A histidine, at the start of a helix and beside a tyrosine, marked the binding site on the target, the MITD1 C-terminal phospholipase D-like domain-containing protein from Cicadellinae. Loops bearing prolines and charged residues lay nearby. The binder was an 80-residue helical miniprotein. Nothing was measured in a laboratory: every structure and outcome here came from computation.

Target sequence: MGCAESSQGNIQSNGDYANVLPRQIEIRHNSVGNSYQSIFGEFLTSDVTLVLVQDPYIRTYHQCQNLVRLCELMAKKCPNLRTVQLLTSADNNNSEQGKWLRQLQSHLSSQHKISLTIQFNPTLHDRQIKLSNGWIIKIGRGLDYFKPPAGKFSLGYHDLDWRPCLQTTVDIFHS

Starting binder: DKLFDKLSPKDKKIFKKLEKKYKKFAKKLKKDKDDDFEDMIQALDDFSYYEESKYDGISDLLPDALYELYQRIKRKLKKQ

Predicted complex (target, then binder):
Amino acid sequence: MGCAESSQGNIQSNGDYANVLPRQIEIRHNSVGNSYQSIFGEFLTSDVTLVLVQDPYIRTYHQCQNLVRLCELMAKKCPNLRTVQLLTSADNNNSEQGKWLRQLQSHLSSQHKISLTIQFNPTLHDRQIKLSNGWIIKIGRGLDYFKPPAGKFSLGYHDLDWRPCLQTTVDIFHS
Amino acid sequence: DKLFDKLSPKDKKIFKKLEKKYKKFAKKLKKDKDDDFEDMIQALDDFSYYEESKYDGISDLLPDALYELYQRIKRKLKKQ
Repeated sequence: MGCAESSQGNIQSNGDYANVLPRQIEIRHNSVGNSYQSIFGEFLTSDVTLVLVQDPYIRTYHQCQNLVRLCELMAKKCPNLRTVQLLTSADNNNSEQGKWLRQLQSHLSSQHKISLTIQFNPTLHDRQIKLSNGWIIKIGRGLDYFKPPAGKFSLGYHDLDWRPCLQTTVDIFHS
Repeated sequence: DKLFDKLSPKDKKIFKKLEKKYKKFAKKLKKDKDDDFEDMIQALDDFSYYEESKYDGISDLLPDALYELYQRIKRKLKKQ
């Protein structure tokens, strides 16, 4: 069982500047410790009011659940978050995708005062999260870099820090 | 159908292997008539998630082709 290997830039800055440097993180095959909070939670700060999520793979049930988990993290870390804009792909025949995303949309609006907007773009290839505080998180596999859990009675079913991952890279930088 | 024809030879082999597994699994789901449709969709998603996670380094066309296959299987499960 491996862990994600973080590749960070120059450490010549004092402690206050460590979080402003660009980062490259290698998520190794089968590694753990790579929840959304562990990888990029530190960039989700109280000054974030809008998040743009571009990910063509928010289509199946577990992929839509990945978005729910991201929204949980953002709501917890970003008390001033007002808007999440989702750009994803869709098959016009997929009523289940639309239903699940609108359920999340209604929930966020009614319970958390967060507006989720949903746009479908069949030619989308970008896999990134853009934060209104200027941070951009590019993930090679988008949000869908976790392997399935071993089962409902296993570590990693709920807590993504215990979920083994597929190999991908994460690039985080300020624009 | 049309997306399958555009797949590389490697991805066509993966698609055919998964197609066989998805159809077999869907037959198993249909035999258990006590499951409601939502439970069958979650089971199918769990199965496809597990099976597709075994493959790496594939083109972006394969996920789209498999998604169309998955949607066809879901429609057949709903009809029965």

The binder faced the target mainly through its third and fourth helices. Each design made one mutation in the current lead, the best binder so far, and was compared with it.

## Design 1: Gln71Leu

Binder Gln71, on helix 4, only grazed target Asp91 and Glu96. With leucine there, computed binding was about unchanged. Leu71 rested against target Asp91 and Asn94, polar neighbors that probably offered a hydrocarbon little reward. The mutation was not kept.

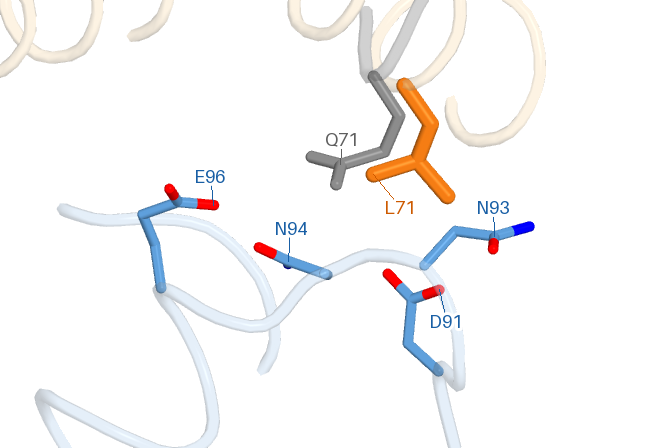
Gln71Leu near target Asp91, Asn94 and Glu96, with the old side chain gray, the new one orange and target residues blue. Only one of the repeated predictions is pictured each time, with dashes for its possible hydrogen bonds; a bond that most other predictions lack is treated as absent in the text.

## Design 2: Asp45Leu

On helix 3, binder Asp45 hydrogen-bonded to target Thr60 and His62, including the His62 backbone, and lay against Tyr61. The leucine variant was far less likely to bind, by the model, and could not be placed reliably. Leucine is close to aspartate in shape but cannot accept hydrogen bonds, which suggested that those bonds mattered.

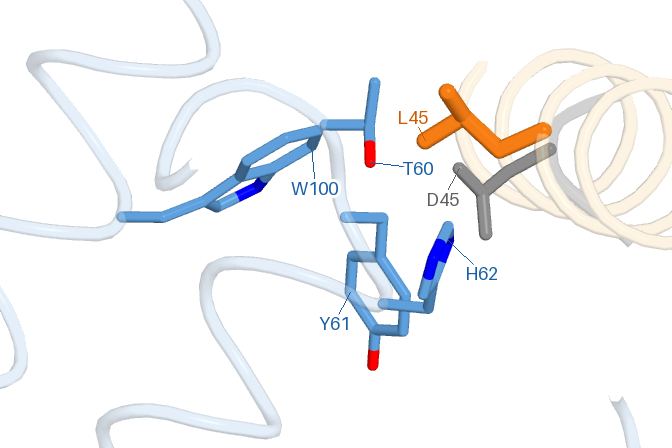
Asp45Leu, laid onto the earlier design's pose, with target Thr60, Tyr61, His62 and Trp100.

## Design 3: Phe37Ser

Binder Phe37, also on helix 3, brushed target Glu96. Replacing it with serine left the prediction about level. Ser37 made no lasting target contact, while binder Ile41 and Lys78 picked up contacts with Glu96. The ring apparently contributed little, but the starting binder remained the current lead.

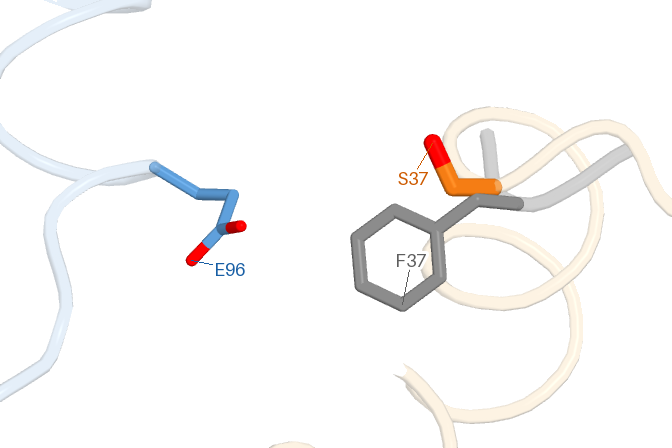
Phe37Ser beside target Glu96.

## Design 4: Tyr49Arg

Binder Tyr49, on helix 3, lay against target His62, Phe146, Lys147 and Pro148, and hydrogen-bonded to the backbone of Phe146 and Lys147. The arginine variant came out behind in the prediction. Its placement was uncertain, so its contacts could not be read. A flexible, charged chain may have been a poor substitute for a flat ring among these residues.

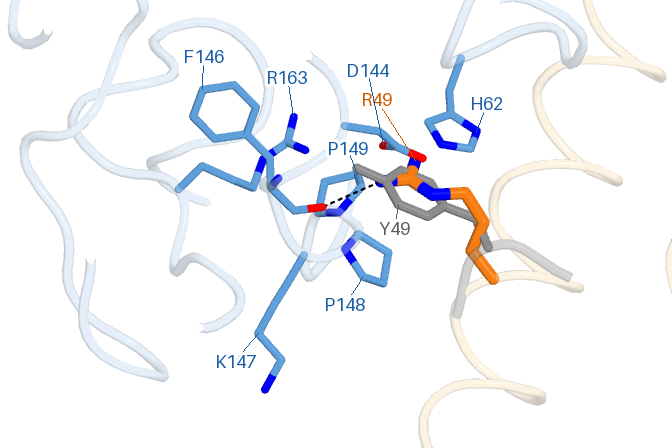
Tyr49Arg with target His62 and the loop from Asp144 to Pro149.

## Design 5: Asp45Glu

This mutation kept the charge of binder Asp45, the partner of target Thr60 and His62, but added a methylene group. Computed binding went down sharply, and no dependable binding geometry emerged. Charge alone seemed insufficient: the carboxylate probably had to sit at aspartate's distance from the helix.

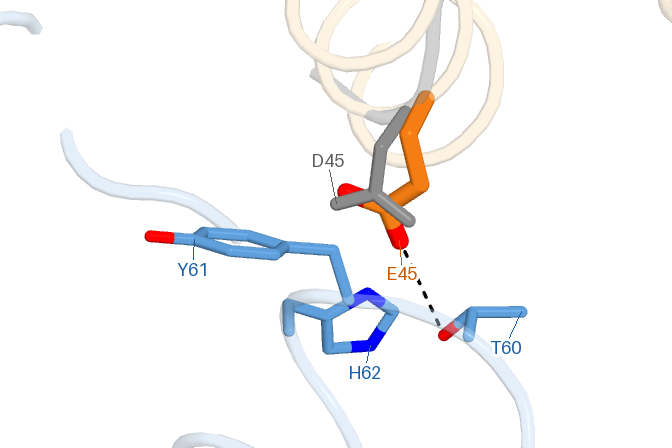
Asp45Glu with target Thr60, Tyr61 and His62.

## Design 6: Tyr49Trp

Tryptophan replaced binder Tyr49, the ring that lay between target His62 and the Phe146 loop. The modelled interaction got stronger, and this design became the current lead. Trp49 kept the hydrogen bond to the Phe146 backbone, added one to His62, and spread across His62, Lys147, Pro148 and Pro149. Proline rings sit well against aromatic faces, so the broader indole plausibly covered this surface better. Elsewhere, binder Glu38 gained a hydrogen bond to target Trp100.

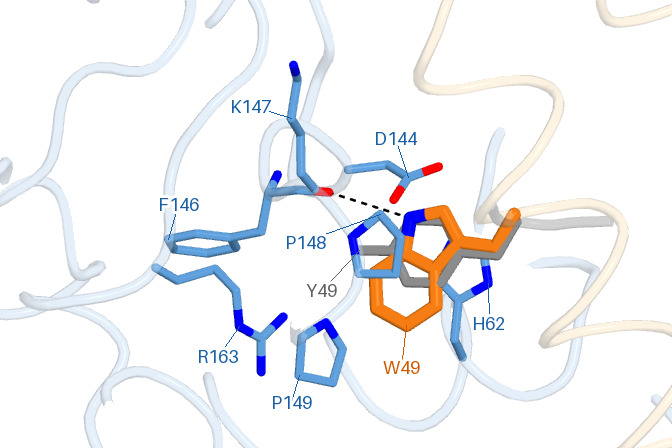
Tyr49Trp with target His62, Phe146, Lys147, Pro148 and Pro149.

## Design 7: Lys74Tyr

Binder Lys74, on helix 4, lay along target Glu96 and formed a salt bridge with it. The tyrosine variant scored below the current lead in the prediction. Tyr74 still touched Glu96 and hydrogen-bonded to it, but the charge pairing was gone, and binder Glu38 now sat close to that same negative residue. Both changes may have contributed.

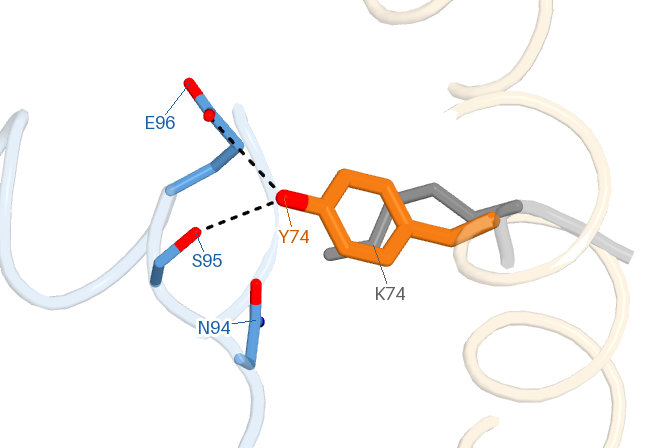
Lys74Tyr with target Asn94, Ser95 and Glu96.

## Design 8: Lys78Arg

Near the end of helix 4, binder Lys78 made only slight contact with target Glu96. Arginine made no appreciable difference to computed binding and was not adopted. Arg78 formed a salt bridge with Glu96 and a hydrogen bond to target Ser95, while binder Glu38 lost its bond to Trp100. Gains and losses may have cancelled, or polar contacts at this edge may have been worth little.

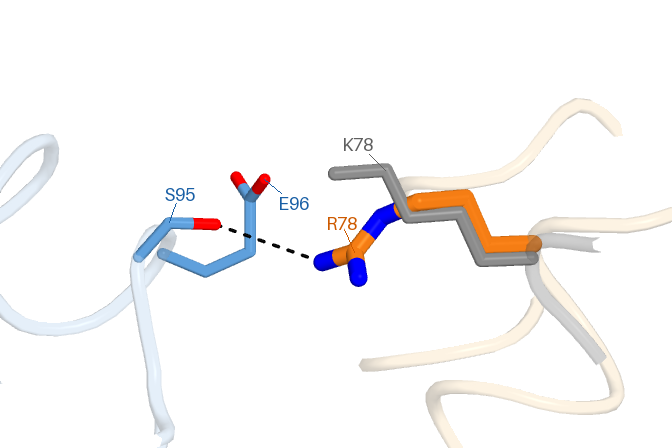
Lys78Arg with target Ser95 and Glu96.

## Design 9: Asp45Val

In the current lead, binder Asp45 still bonded to target Thr60 and His62 and lay against Tyr61. With valine, the modelled interaction got much weaker and the binder's position became uncertain. Like leucine, valine offered the target's hydrogen-bond donors no partner, and its branching near the backbone also tends to suit helices poorly.

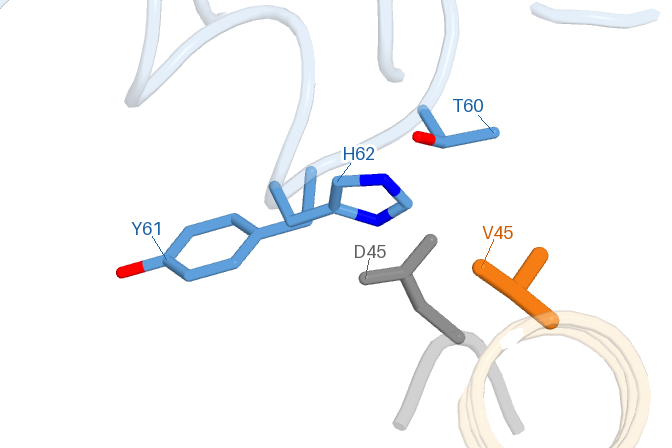
Asp45Val with target Thr60, Tyr61 and His62.

## Design 10: Gln71Leu with Trp49

Leucine again replaced binder Gln71, which now just skimmed target Asp91. The variant finished about even with the current lead in the prediction and was set aside. Leu71 met Asp91 and Asn94 as before. In both backgrounds, closer contact with this polar patch brought no evident benefit.

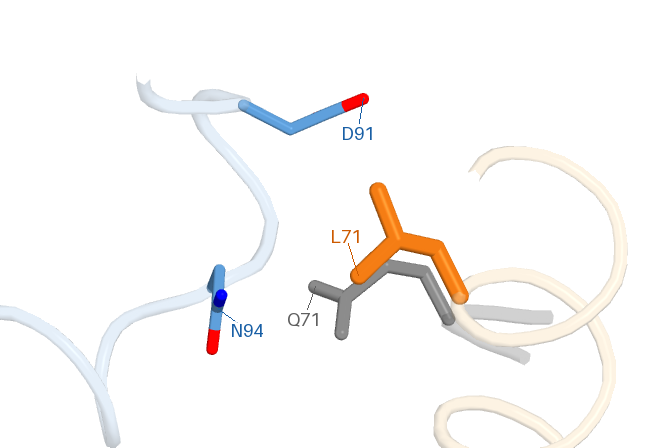
Gln71Leu with target Asp91 and Asn94.

## Design 11: Asp45Glu with Trp49

Glutamate was also tried again in place of binder Asp45 and its bonds to target Thr60 and His62. This design scored far below the current lead in predicted binding. Glu45 touched target Tyr61 and bonded to its backbone, leaving Thr60 and His62 behind. Binder Glu38 and Ile41 also lost contact with target Trp100. The longer side chain apparently could not reproduce aspartate's bonds and disturbed the seating of helix 3.

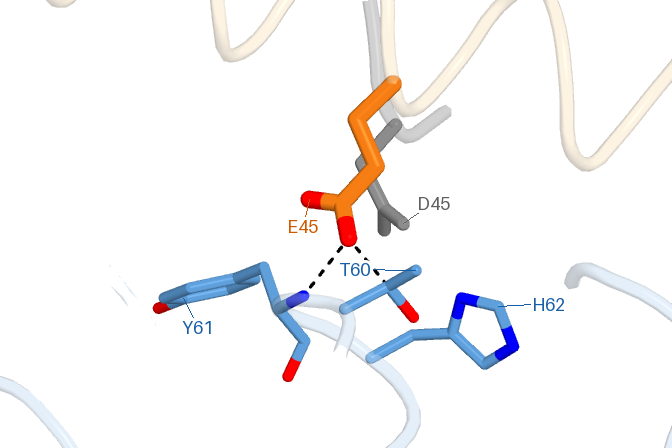
Asp45Glu in the Trp49 binder, with target Thr60, Tyr61 and His62.

## Design 12: Lys74Arg

Arginine preserved the positive charge that binder Lys74 presented to target Glu96. Computed binding went down. Arg74 formed salt bridges with both Asp91 and Glu96, so the contacts did not readily explain the result. Like tyrosine, it ended in a bulky flat group, and lysine's slender chain may simply have fitted better.

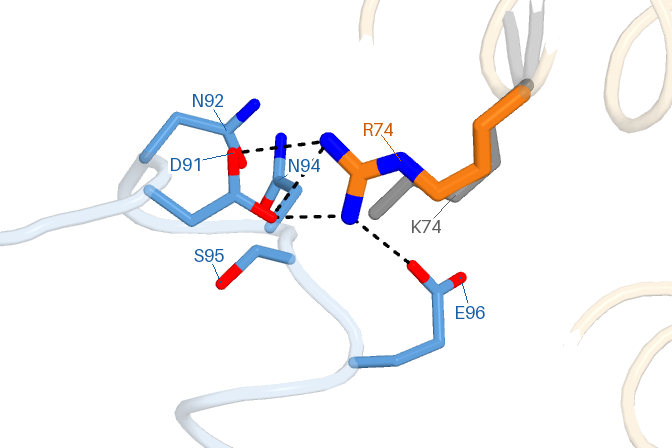
Lys74Arg with target Asp91, Asn94 and Glu96.

## Design 13: Asp64Val

Binder Asp64, on helix 4, formed a salt bridge with target Arg59. Valine made the binder far less likely to bind, by the model. Val64 found no stable partner, binder Tyr67 lost contact with target Thr60, and Trp49 lost its bond to His62. The salt bridge had probably helped hold helix 4 against this loop.

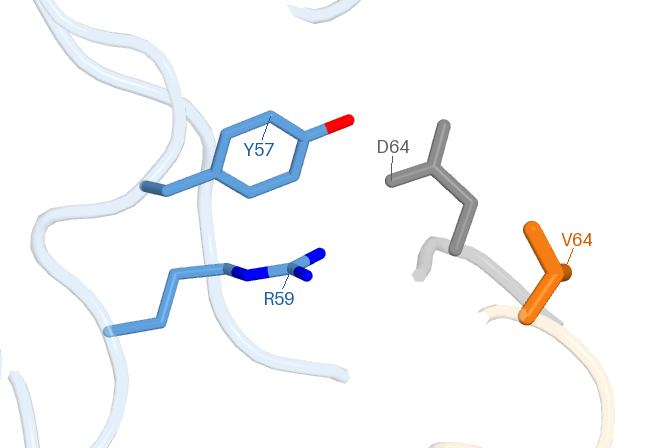
Asp64Val with target Tyr57 and Arg59.

## Design 14: Gln42Ile

On helix 3, binder Gln42 rested against target Tyr61. The isoleucine variant came out ahead in the prediction and became the current lead. Ile42 touched the same tyrosine, whose aromatic ring probably suited a hydrocarbon better than a polar amide. Binder Asp56 gained a bond to the backbone of target Gln167, and Tyr70 reached Thr60. Trp49 lost its hydrogen bond to His62, suggesting that this bond was dispensable.

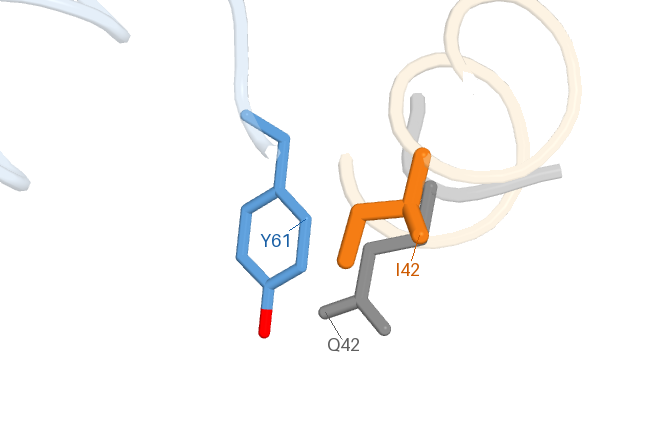
Gln42Ile against target Tyr61.

## Design 15: Pro63Gln

Binder Pro63, early in helix 4, lightly touched target Tyr57 and Arg59. With glutamine, computed binding went up, and the mutation was kept. The binder's new Gln63 lay against target Tyr57, binder Asp60 joined it there, and Asp64 gained a hydrogen bond to that tyrosine. Glutamine reaches farther than proline and restores a backbone NH, which may have let this part of the helix settle more closely.

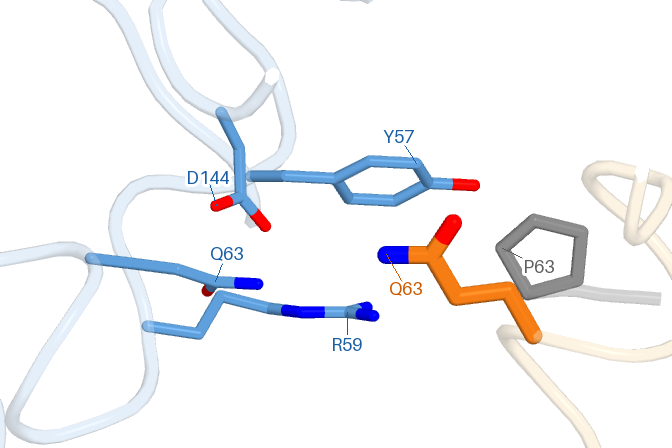
Binder Pro63Gln with target Tyr57, Arg59, Gln63 and Asp144.

## What the target favored

The best binder, design 15, combined Gln42Ile, Tyr49Trp and Pro63Gln. It scored far above the starting binder in predicted binding, and its interface was modelled with confidence.

Final binder: DKLFDKLSPKDKKIFKKLEKKYKKFAKKLKKDKDDDFEDMIIALDDFSWYEESKYDGISDLLQDALYELYQRIKRKLKKQ

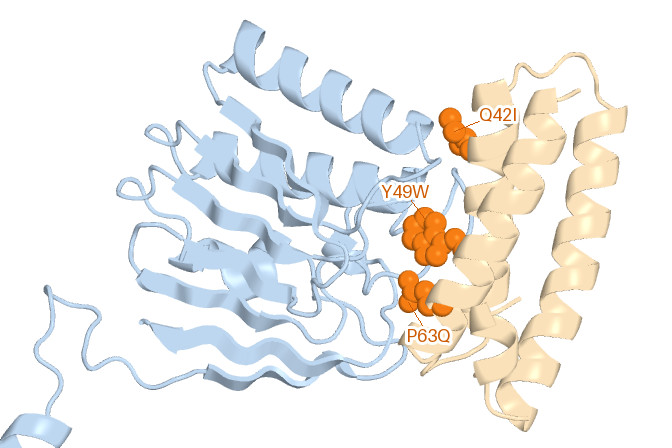
The final complex, with the target pale blue, the binder pale orange and the side chains that differ from the start as orange spheres.

On binder helix 3, the predictions favored aspartate at position 45, a short carboxylate bonding to target Thr60 and His62. On either side, they favored a hydrophobic side chain at 42 against Tyr61, and a broad aromatic ring at 49 over His62, Pro148 and Pro149. On helix 4, they favored glutamine over proline at 63 beside target Tyr57, aspartate at 64 opposite Arg59, and lysine at 74 opposite Glu96. Binder Asp56 and Asp60 also paired with target Arg141 and Arg127, though neither was tested.

The changes to avoid, by the model, were hydrophobic residues at 45 or 64, the longer glutamate at 45, arginine at 49, and tyrosine or arginine at 74. Positions 37, 71 and 78 tolerated the mutations tried, and the added contacts at 71 and 78 brought no predicted gain.